An aspartate on a helix, flanked by two isoleucines and close to a short glycine-valine-proline loop, marked the site studied here. The target was an XRE family transcriptional regulator from Bacillales, possibly a single domain of it, and the binder was a 126-residue nanobody. All structures and binding outcomes below were predicted, with no affinity measurement behind them.

Target sequence: MVRAKLRMLRKQRGITQTFISGKLGFKHPSGYSNIENGRNGLSLEHAKIISDILGVPLEELTEDAKETFLSA

Starting nanobody: QVQLVESGGGLVQAGGSLRLSCAASGRSLYGYILGWFRQAPGKEREIVGAISWAGTFTYYADSVRGRVTISRDYAQNTVYLQMNSLKPEDTAVYYCAAINFLARDEVPDPEAYQYWGQGTQVTVSS

Co-folded model of the target and the binder:
Amino acid sequence: MVRAKLRMLRKQRGITQTFISGKLGFKHPSGYSNIENGRNGLSLEHAKIISDILGVPLEELTEDAKETFLSA
Amino acid sequence: QVQLVESGGGLVQAGGSLRLSCAASGRSLYGYILGWFRQAPGKEREIVGAISWAGTFTYYADSVRGRVTISRDYAQNTVYLQMNSLKPEDTAVYYCAAINFLARDEVPDPEAYQYWGQGTQVTVSS
């Protein structure tokens, strides 16, 4: 399942998948693209980085990431 | 449009502690790094430390390392600067400022910051 909200926010801010993939520590753009298109899950660690990059609250990314973030 | 208001400054004895607050309004702080700067009389404004709102970036100047901690209160949209073991050379006006997360390589440079508070005076007596 494609994460349409995440894709919309990234495109709205003019940020490439390649840029985010590198900031998450991936060697290739597919690292992030697989998260955005729903092939891979979104960890809390990655959600925090995406939140700082895209300027969005964690709860807008995933409910699982929000729950873990609040417990920290 | 981010509005930043510092508070908590005052007179404190050497060796004491003080917590400064920086309340933000106008928009969410997500996507920003919140930096604390200080300026002593006759000196240039210098970075004290910074933290990104989601917490993936932190920075502390060597001059204060081990003595300060920056924290956040998400519900109050507020950033804190806890200062311990204060020295007379910590006397300065302290400023809260915000810079876009993507410009984090420029965190020590006050000229890179987009939003600034009015400043709060901290005076450390010996």
């Amino acid at each position: 399942m494609v994460r349409a909200k995440l894709r919309m926010l990234r495109k709205q801010r003019g940020i490439t998948q390649t840029f985010i993939s590198g900031k998450l520590g991936f060697k290739h753009p597919s690292g992030y693209s697989n998260i955005e298109n729903g092939r891979n899950g979104l960890s809390l660690e990655h959600a925090k980085i995406i939140s700082d990059i895209l300027g969005v609250p964690l709860e807008e990314l995933t409910e699982d990431a929000k729950e873990t973030f609040l417990s920290a | 449009q981010v509005q930043l208001v510092e508070s908590g400054g005052g007179l404190v004895q050497a060796g004491g502690s003080l917590r400064l607050s920086c309340a933000a309004s106008g928009r969410s702080l997500y996507g920003y790094i919140l930096g604390w700067f200080r300026q002593a009389p006759g000196k240039e404004r210098e970075i004290v430390g910074a933290i990104s709102w989601a917490g993936t970036f932190t920075y502390y100047a060597d001059s204060v390392r081990g003595r300060v901690t920056i924290s956040r209160d998400y519900a109050q949209n507020t950033v804190y600067l806890q200062m311990n073991s204060l020295k007379p050379e910590d006397t300065a006006v302290y400023y809260c400022a915000a810079i876009n997360f993507l410009a984090r390589d420029e965190v020590p440079d006050p000229e890179a910051y987009q939003y600034w508070g009015q400043g709060t005076q901290v005076t450390v007596s010996s």

Numbering ran sequentially along each chain rather than by an antibody scheme. At the start, the binder's CDR2 hydrogen-bonded to target Asp52 through Ser52, Ala54 and Thr56. CDR1 covered the target's loop, and CDR3 lay against target Phe19, Lys23, Asp52 and Ile53. Each design was compared with the parent, the best sequence up to that point.

The first design combined Gly31→Trp in CDR1 with Phe101→Arg and Leu102→Phe in CDR3. Gly31 had grazed target Ser51, Asp52 and Gly55, Phe101 had rested on Asp52 and Ile53, and Leu102 on Phe19 and Ile53. Predicted binding was greatly reduced. No reliable complex emerged. Added bulk and a charge beside a hydrophobic patch were plausible causes, but could not be separated.

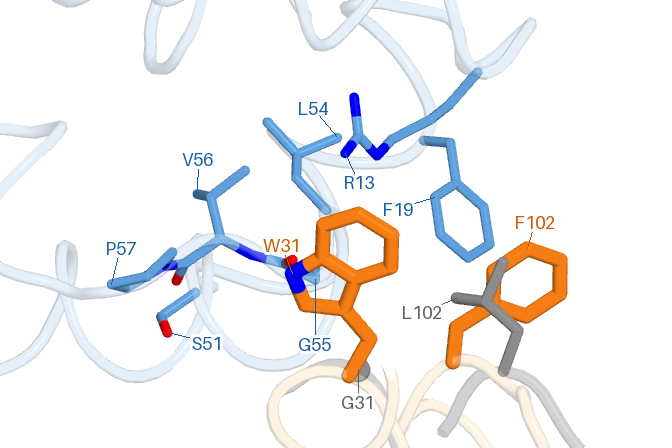
Leu102→Phe and Gly31→Trp laid onto the parent's pose near target Phe19, Ser51 and Gly55, with old side chains gray, new ones orange and target residues blue. Each close-up shows one of several predicted models, with close polar atoms joined by dashes; only those that persist from model to model count as bonds in the text.

The next design carried Tyr30→Phe, Phe101→Gly and Leu102→Phe. In CDR1, Tyr30 had covered target Gly55, Val56 and Pro57, while the CDR3 pair had shared Ile53. This ranked far lower, and its binding position was uncertain. Deleting the ring at 101 while enlarging its neighbor probably mattered more than losing a hydroxyl at 30.

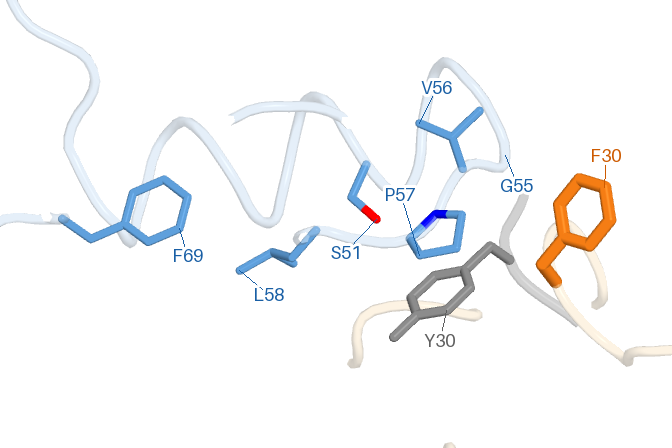
Tyr30→Phe beside target Gly55, Val56 and Pro57.

Tyr30→Trp alone enlarged the ring lying over that same target loop. Predicted binding was essentially unchanged, and the parent stayed. The indole kept the loop contacts and also reached target Leu58, suggesting that either flat ring could cover this surface.

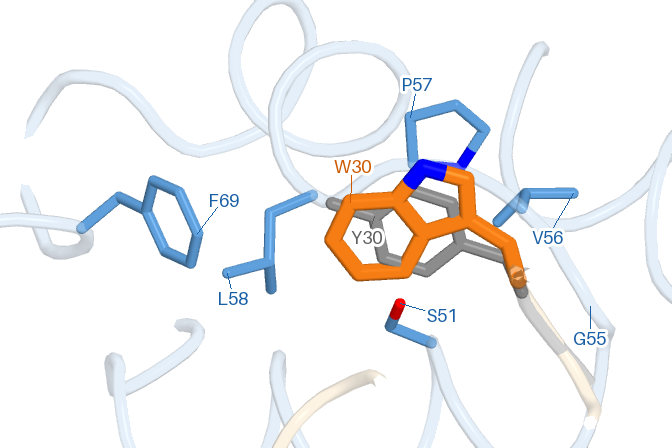
Tyr30→Trp with target Gly55, Val56, Pro57 and Leu58.

Phe101→Asn replaced the ring that had rested on target Asp52 and Ile53. The result was a large predicted loss, with no dependable docking. A small polar amide was probably a poor cover for the isoleucine's hydrocarbon surface.

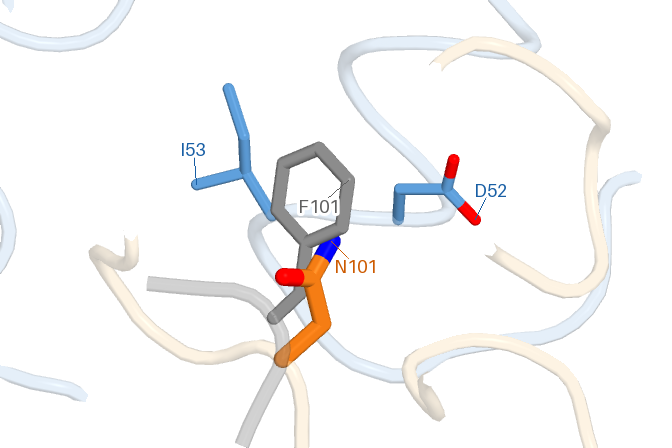
Phe101→Asn next to target Asp52 and Ile53.

Ala54→His and Gly55→Ser in CDR2 were then combined with Phe101→Arg. Ala54 had touched target Lys48 and Asp52, binder Gly55 had only skimmed Asp52, and Phe101 had met Asp52 and Ile53. The design ranked about level with the parent and was not kept.

His54 added a hydrogen bond to target Ser51 and contact with Leu58, while Ser55 remained marginal. Tyr30 gained a hydrogen bond to Leu58's backbone but left target Gly55. Arg101 only brushed target Arg13, Ile53 and Leu54, and binder Leu102 and Arg104 slipped off Phe19 and Lys23, respectively. Gains in CDR2 may have offset a looser CDR3.

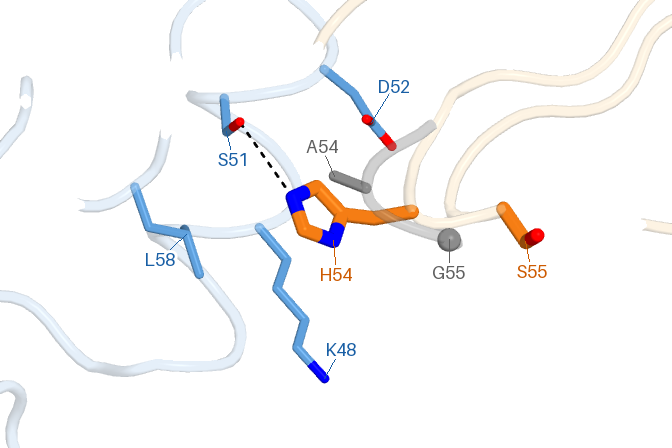
Ala54→His and Gly55→Ser near target Lys48, Ser51, Asp52 and Leu58.

Ala54→Gln lengthened the methyl group that had met target Lys48 and Asp52, at a position whose backbone also bonded to Asp52. Predicted binding improved, and this became the parent. Gln54 preserved those interactions, reached target Ser51 and Leu58, and hydrogen-bonded to Ser51. Its methylenes probably filled space that alanine left empty, while its amide found a polar partner.

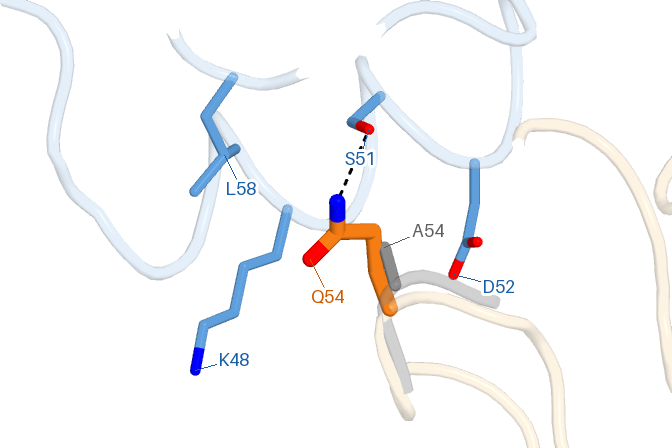
Ala54→Gln among target Lys48, Ser51, Asp52 and Leu58.

Trp53→Pro in CDR2 was paired with Leu102→Phe. Trp53 had made only glancing contact with target Asp52, and Leu102 in this parent leaned on Phe19. The pair ranked far lower and could not be placed reliably. Proline might have distorted the loop that held Asp52, although the larger residue at 102 could equally have been responsible.

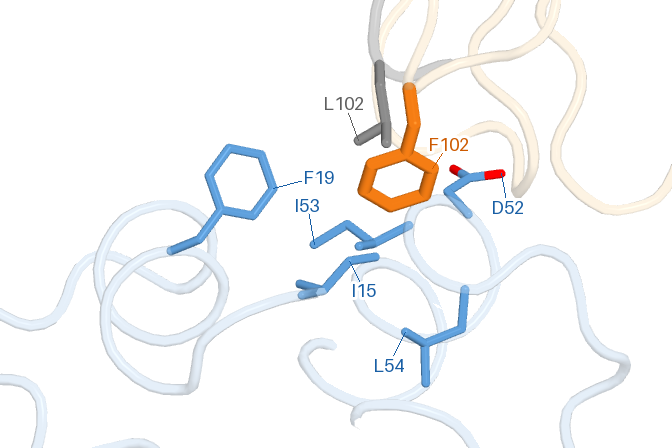
Leu102→Phe laid onto the parent's pose near target Ile15, Phe19 and Ile53.

Phe101→Ile exchanged the ring over target Asp52 and Ile53 for a branched aliphatic group. Predicted binding was reduced. Ile101 kept Asp52 but no longer reached Ile53. Although binder Thr56 settled against Asp52, Leu102 lost target Phe19 and Arg104 lost Lys23. Hydrophobicity alone seemed insufficient, and the ring's reach may have helped seat the rest of CDR3.

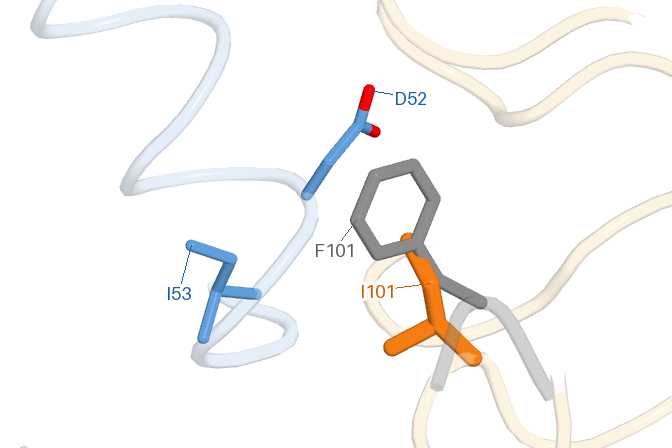
Phe101→Ile beside target Asp52 and Ile53.

Leu102→Thr shortened the side chain that had leaned on target Phe19. A predicted loss followed. Thr102 gave up Phe19 and only grazed Ile53, so it was probably too short and too polar for this patch.

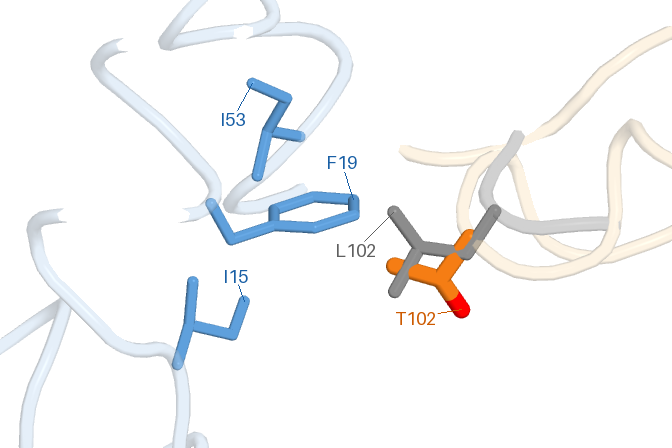
Leu102→Thr with target Ile15, Phe19 and Ile53.

Gln54→Phe, Thr56→Leu and Phe101→Tyr came together. Gln54 had hydrogen-bonded to target Ser51, Thr56 had bonded to Asp52 while touching Lys48 and Ile49, and Phe101 had covered Asp52 and Ile53. Predicted binding fell sharply, leaving no trustworthy complex. Neither new CDR2 side chain could hydrogen-bond, which offered a likely explanation, though the tyrosine's share remained unknown.

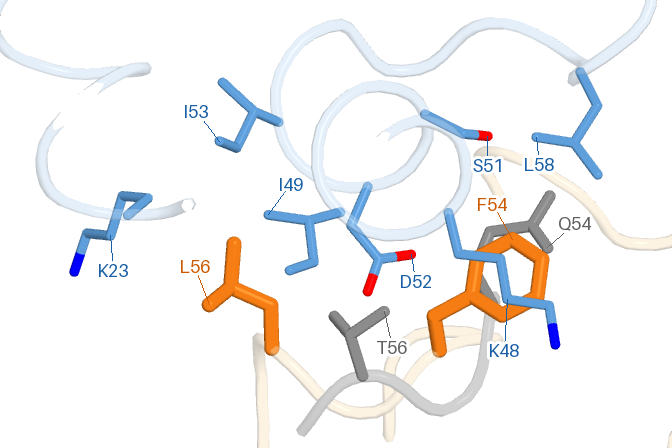
Gln54→Phe and Thr56→Leu near target Lys48, Ile49, Ser51 and Asp52.

Another design combined Tyr30→Trp, Thr56→Ser and the CDR3 substitution Ile99→Leu. Tyr30 had covered the target loop, Thr56 had met Lys48, Ile49 and Asp52, and Ile99 had no lasting target contact. It ranked higher, and all three were carried forward.

Trp30 and Ser56 reproduced their predecessors' contacts, including the hydrogen bonds to target Asp52, and Leu99 stayed clear of the target. Gln54 stopped pressing against Asp52 but kept its backbone bond. These contacts did not explain the gain. Trp30 had been neutral in an earlier parent, but no single substitution could be credited.

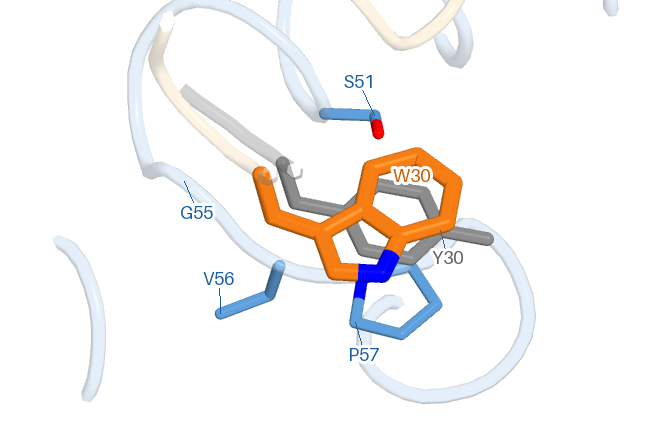
Tyr30→Trp alongside target Gly55, Val56 and Pro57.

Leu102→Phe was then made by itself, where leucine now touched both target Phe19 and Ile53. Predicted binding was greatly reduced. Phe102 retained both partners and even added Ile15, so lost contacts were not the explanation. The rigid ring perhaps fitted less comfortably than leucine, and it may have contributed to the earlier losses that included it.

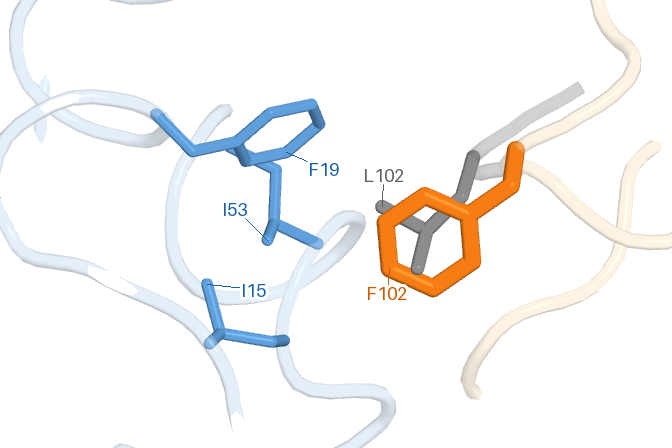
Leu102→Phe among target Ile15, Phe19 and Ile53.

Phe57→Glu in CDR2 accompanied Arg104→Asp in CDR3. Phe57 had skimmed target Asp52, and Arg104 had lain against Lys23, placing like charges together. This gave a large predicted loss and no settled binding position. Aspartate might have been expected to suit the lysine, but any benefit was outweighed, perhaps by repulsion between Glu57 and target Asp52 or by disturbed loop structure.

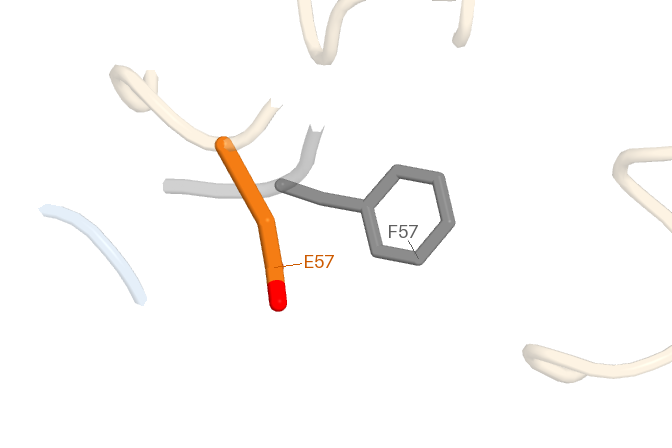
Phe57→Glu laid onto the parent's pose, with no target residue close enough to be drawn.

Arg104→Leu was combined with Glu106→Tyr, also in CDR3. The arginine had sat against target Lys23, whereas the glutamate had no persistent target contact. The pair brought a predicted gain and became the parent. Leu104 only brushed Lys23, and Tyr106 made no lasting contact. Relief of charge repulsion was a reasonable inference, although an indirect effect of Tyr106 on the loop could not be excluded.

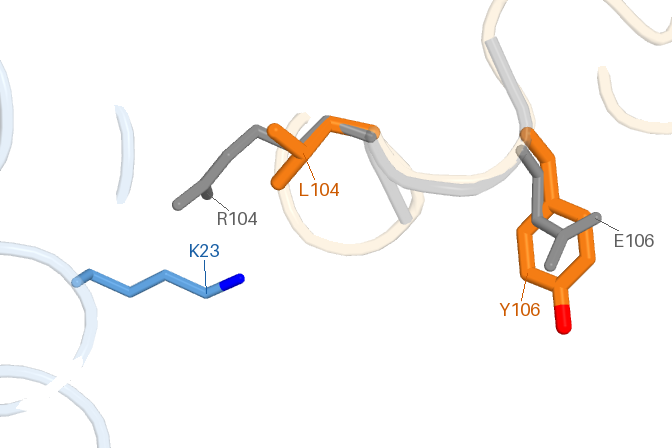
Arg104→Leu and Glu106→Tyr, shown with target Lys23.

Ser52→Ile changed the binder serine that had nestled against target Asp52 and hydrogen-bonded to it. The design ranked far lower, without a credible docked arrangement. Isoleucine had no hydroxyl to offer and probably crowded the carboxylate with hydrocarbon.

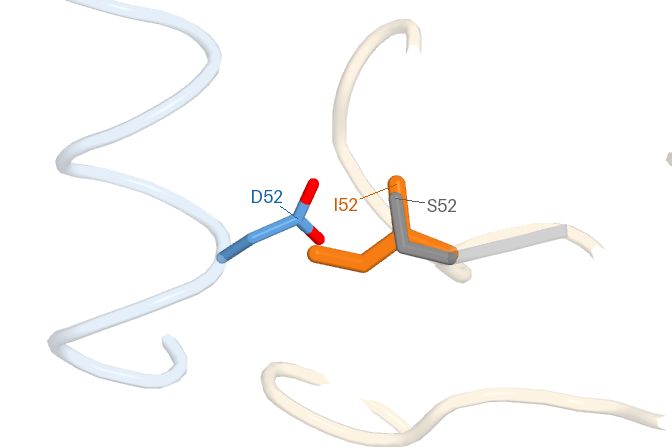
Binder Ser52→Ile laid onto the parent's pose beside target Asp52.

Ser56→Tyr altered the other serine bonded to target Asp52, which had also touched Lys48 and Ile49. Predicted binding dropped steeply, and no complex could be assigned with confidence. Tyrosine retained a hydroxyl, but presumably held it too far from the backbone to make the bond that both serine and threonine had formed.

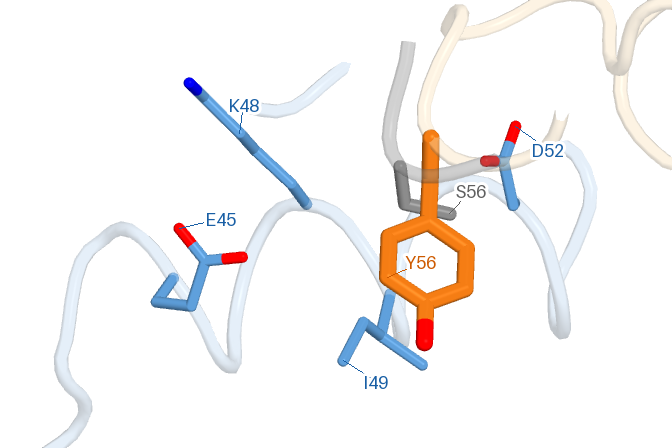
Ser56→Tyr near target Glu45, Lys48, Ile49 and Asp52.

The best design overall was the parent produced by Arg104→Leu and Glu106→Tyr, which also carried Tyr30→Trp, Ala54→Gln, Thr56→Ser and Ile99→Leu. It ranked far higher than the starting nanobody, and its interface was predicted with confidence.

Final nanobody: QVQLVESGGGLVQAGGSLRLSCAASGRSLWGYILGWFRQAPGKEREIVGAISWQGSFTYYADSVRGRVTISRDYAQNTVYLQMNSLKPEDTAVYYCAALNFLALDYVPDPEAYQYWGQGTQVTVSS

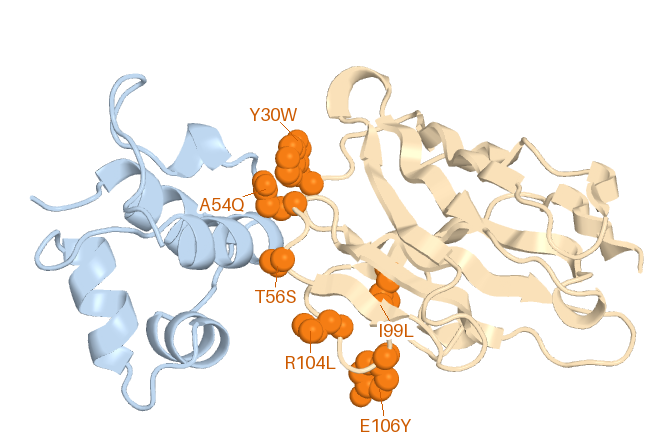
The final complex, with the target pale blue, the binder pale orange and side chains that differ from the start as orange spheres.

Taken together, the predictions favored small hydroxyl side chains around target Asp52: serine at binder position 52 and serine or threonine at 56, supported by backbone hydrogen bonds from 54 and 56. Glutamine at 54 extended the interface to target Ser51 and Leu58, and tyrosine or tryptophan at 30 covered the target's Gly55 to Pro57 loop. The hydrophobic patch of target Ile53 and Phe19 was best served by phenylalanine at 101 and leucine at 102. A neutral residue at 104, near target Lys23, also appeared favorable, though it was only tested alongside Tyr106.

The predictions disfavored bulky side chains at 52 or 56, asparagine or isoleucine at 101, and threonine or phenylalanine at 102. Arginine at 101 was tolerated only alongside CDR2 substitutions and brought no net gain.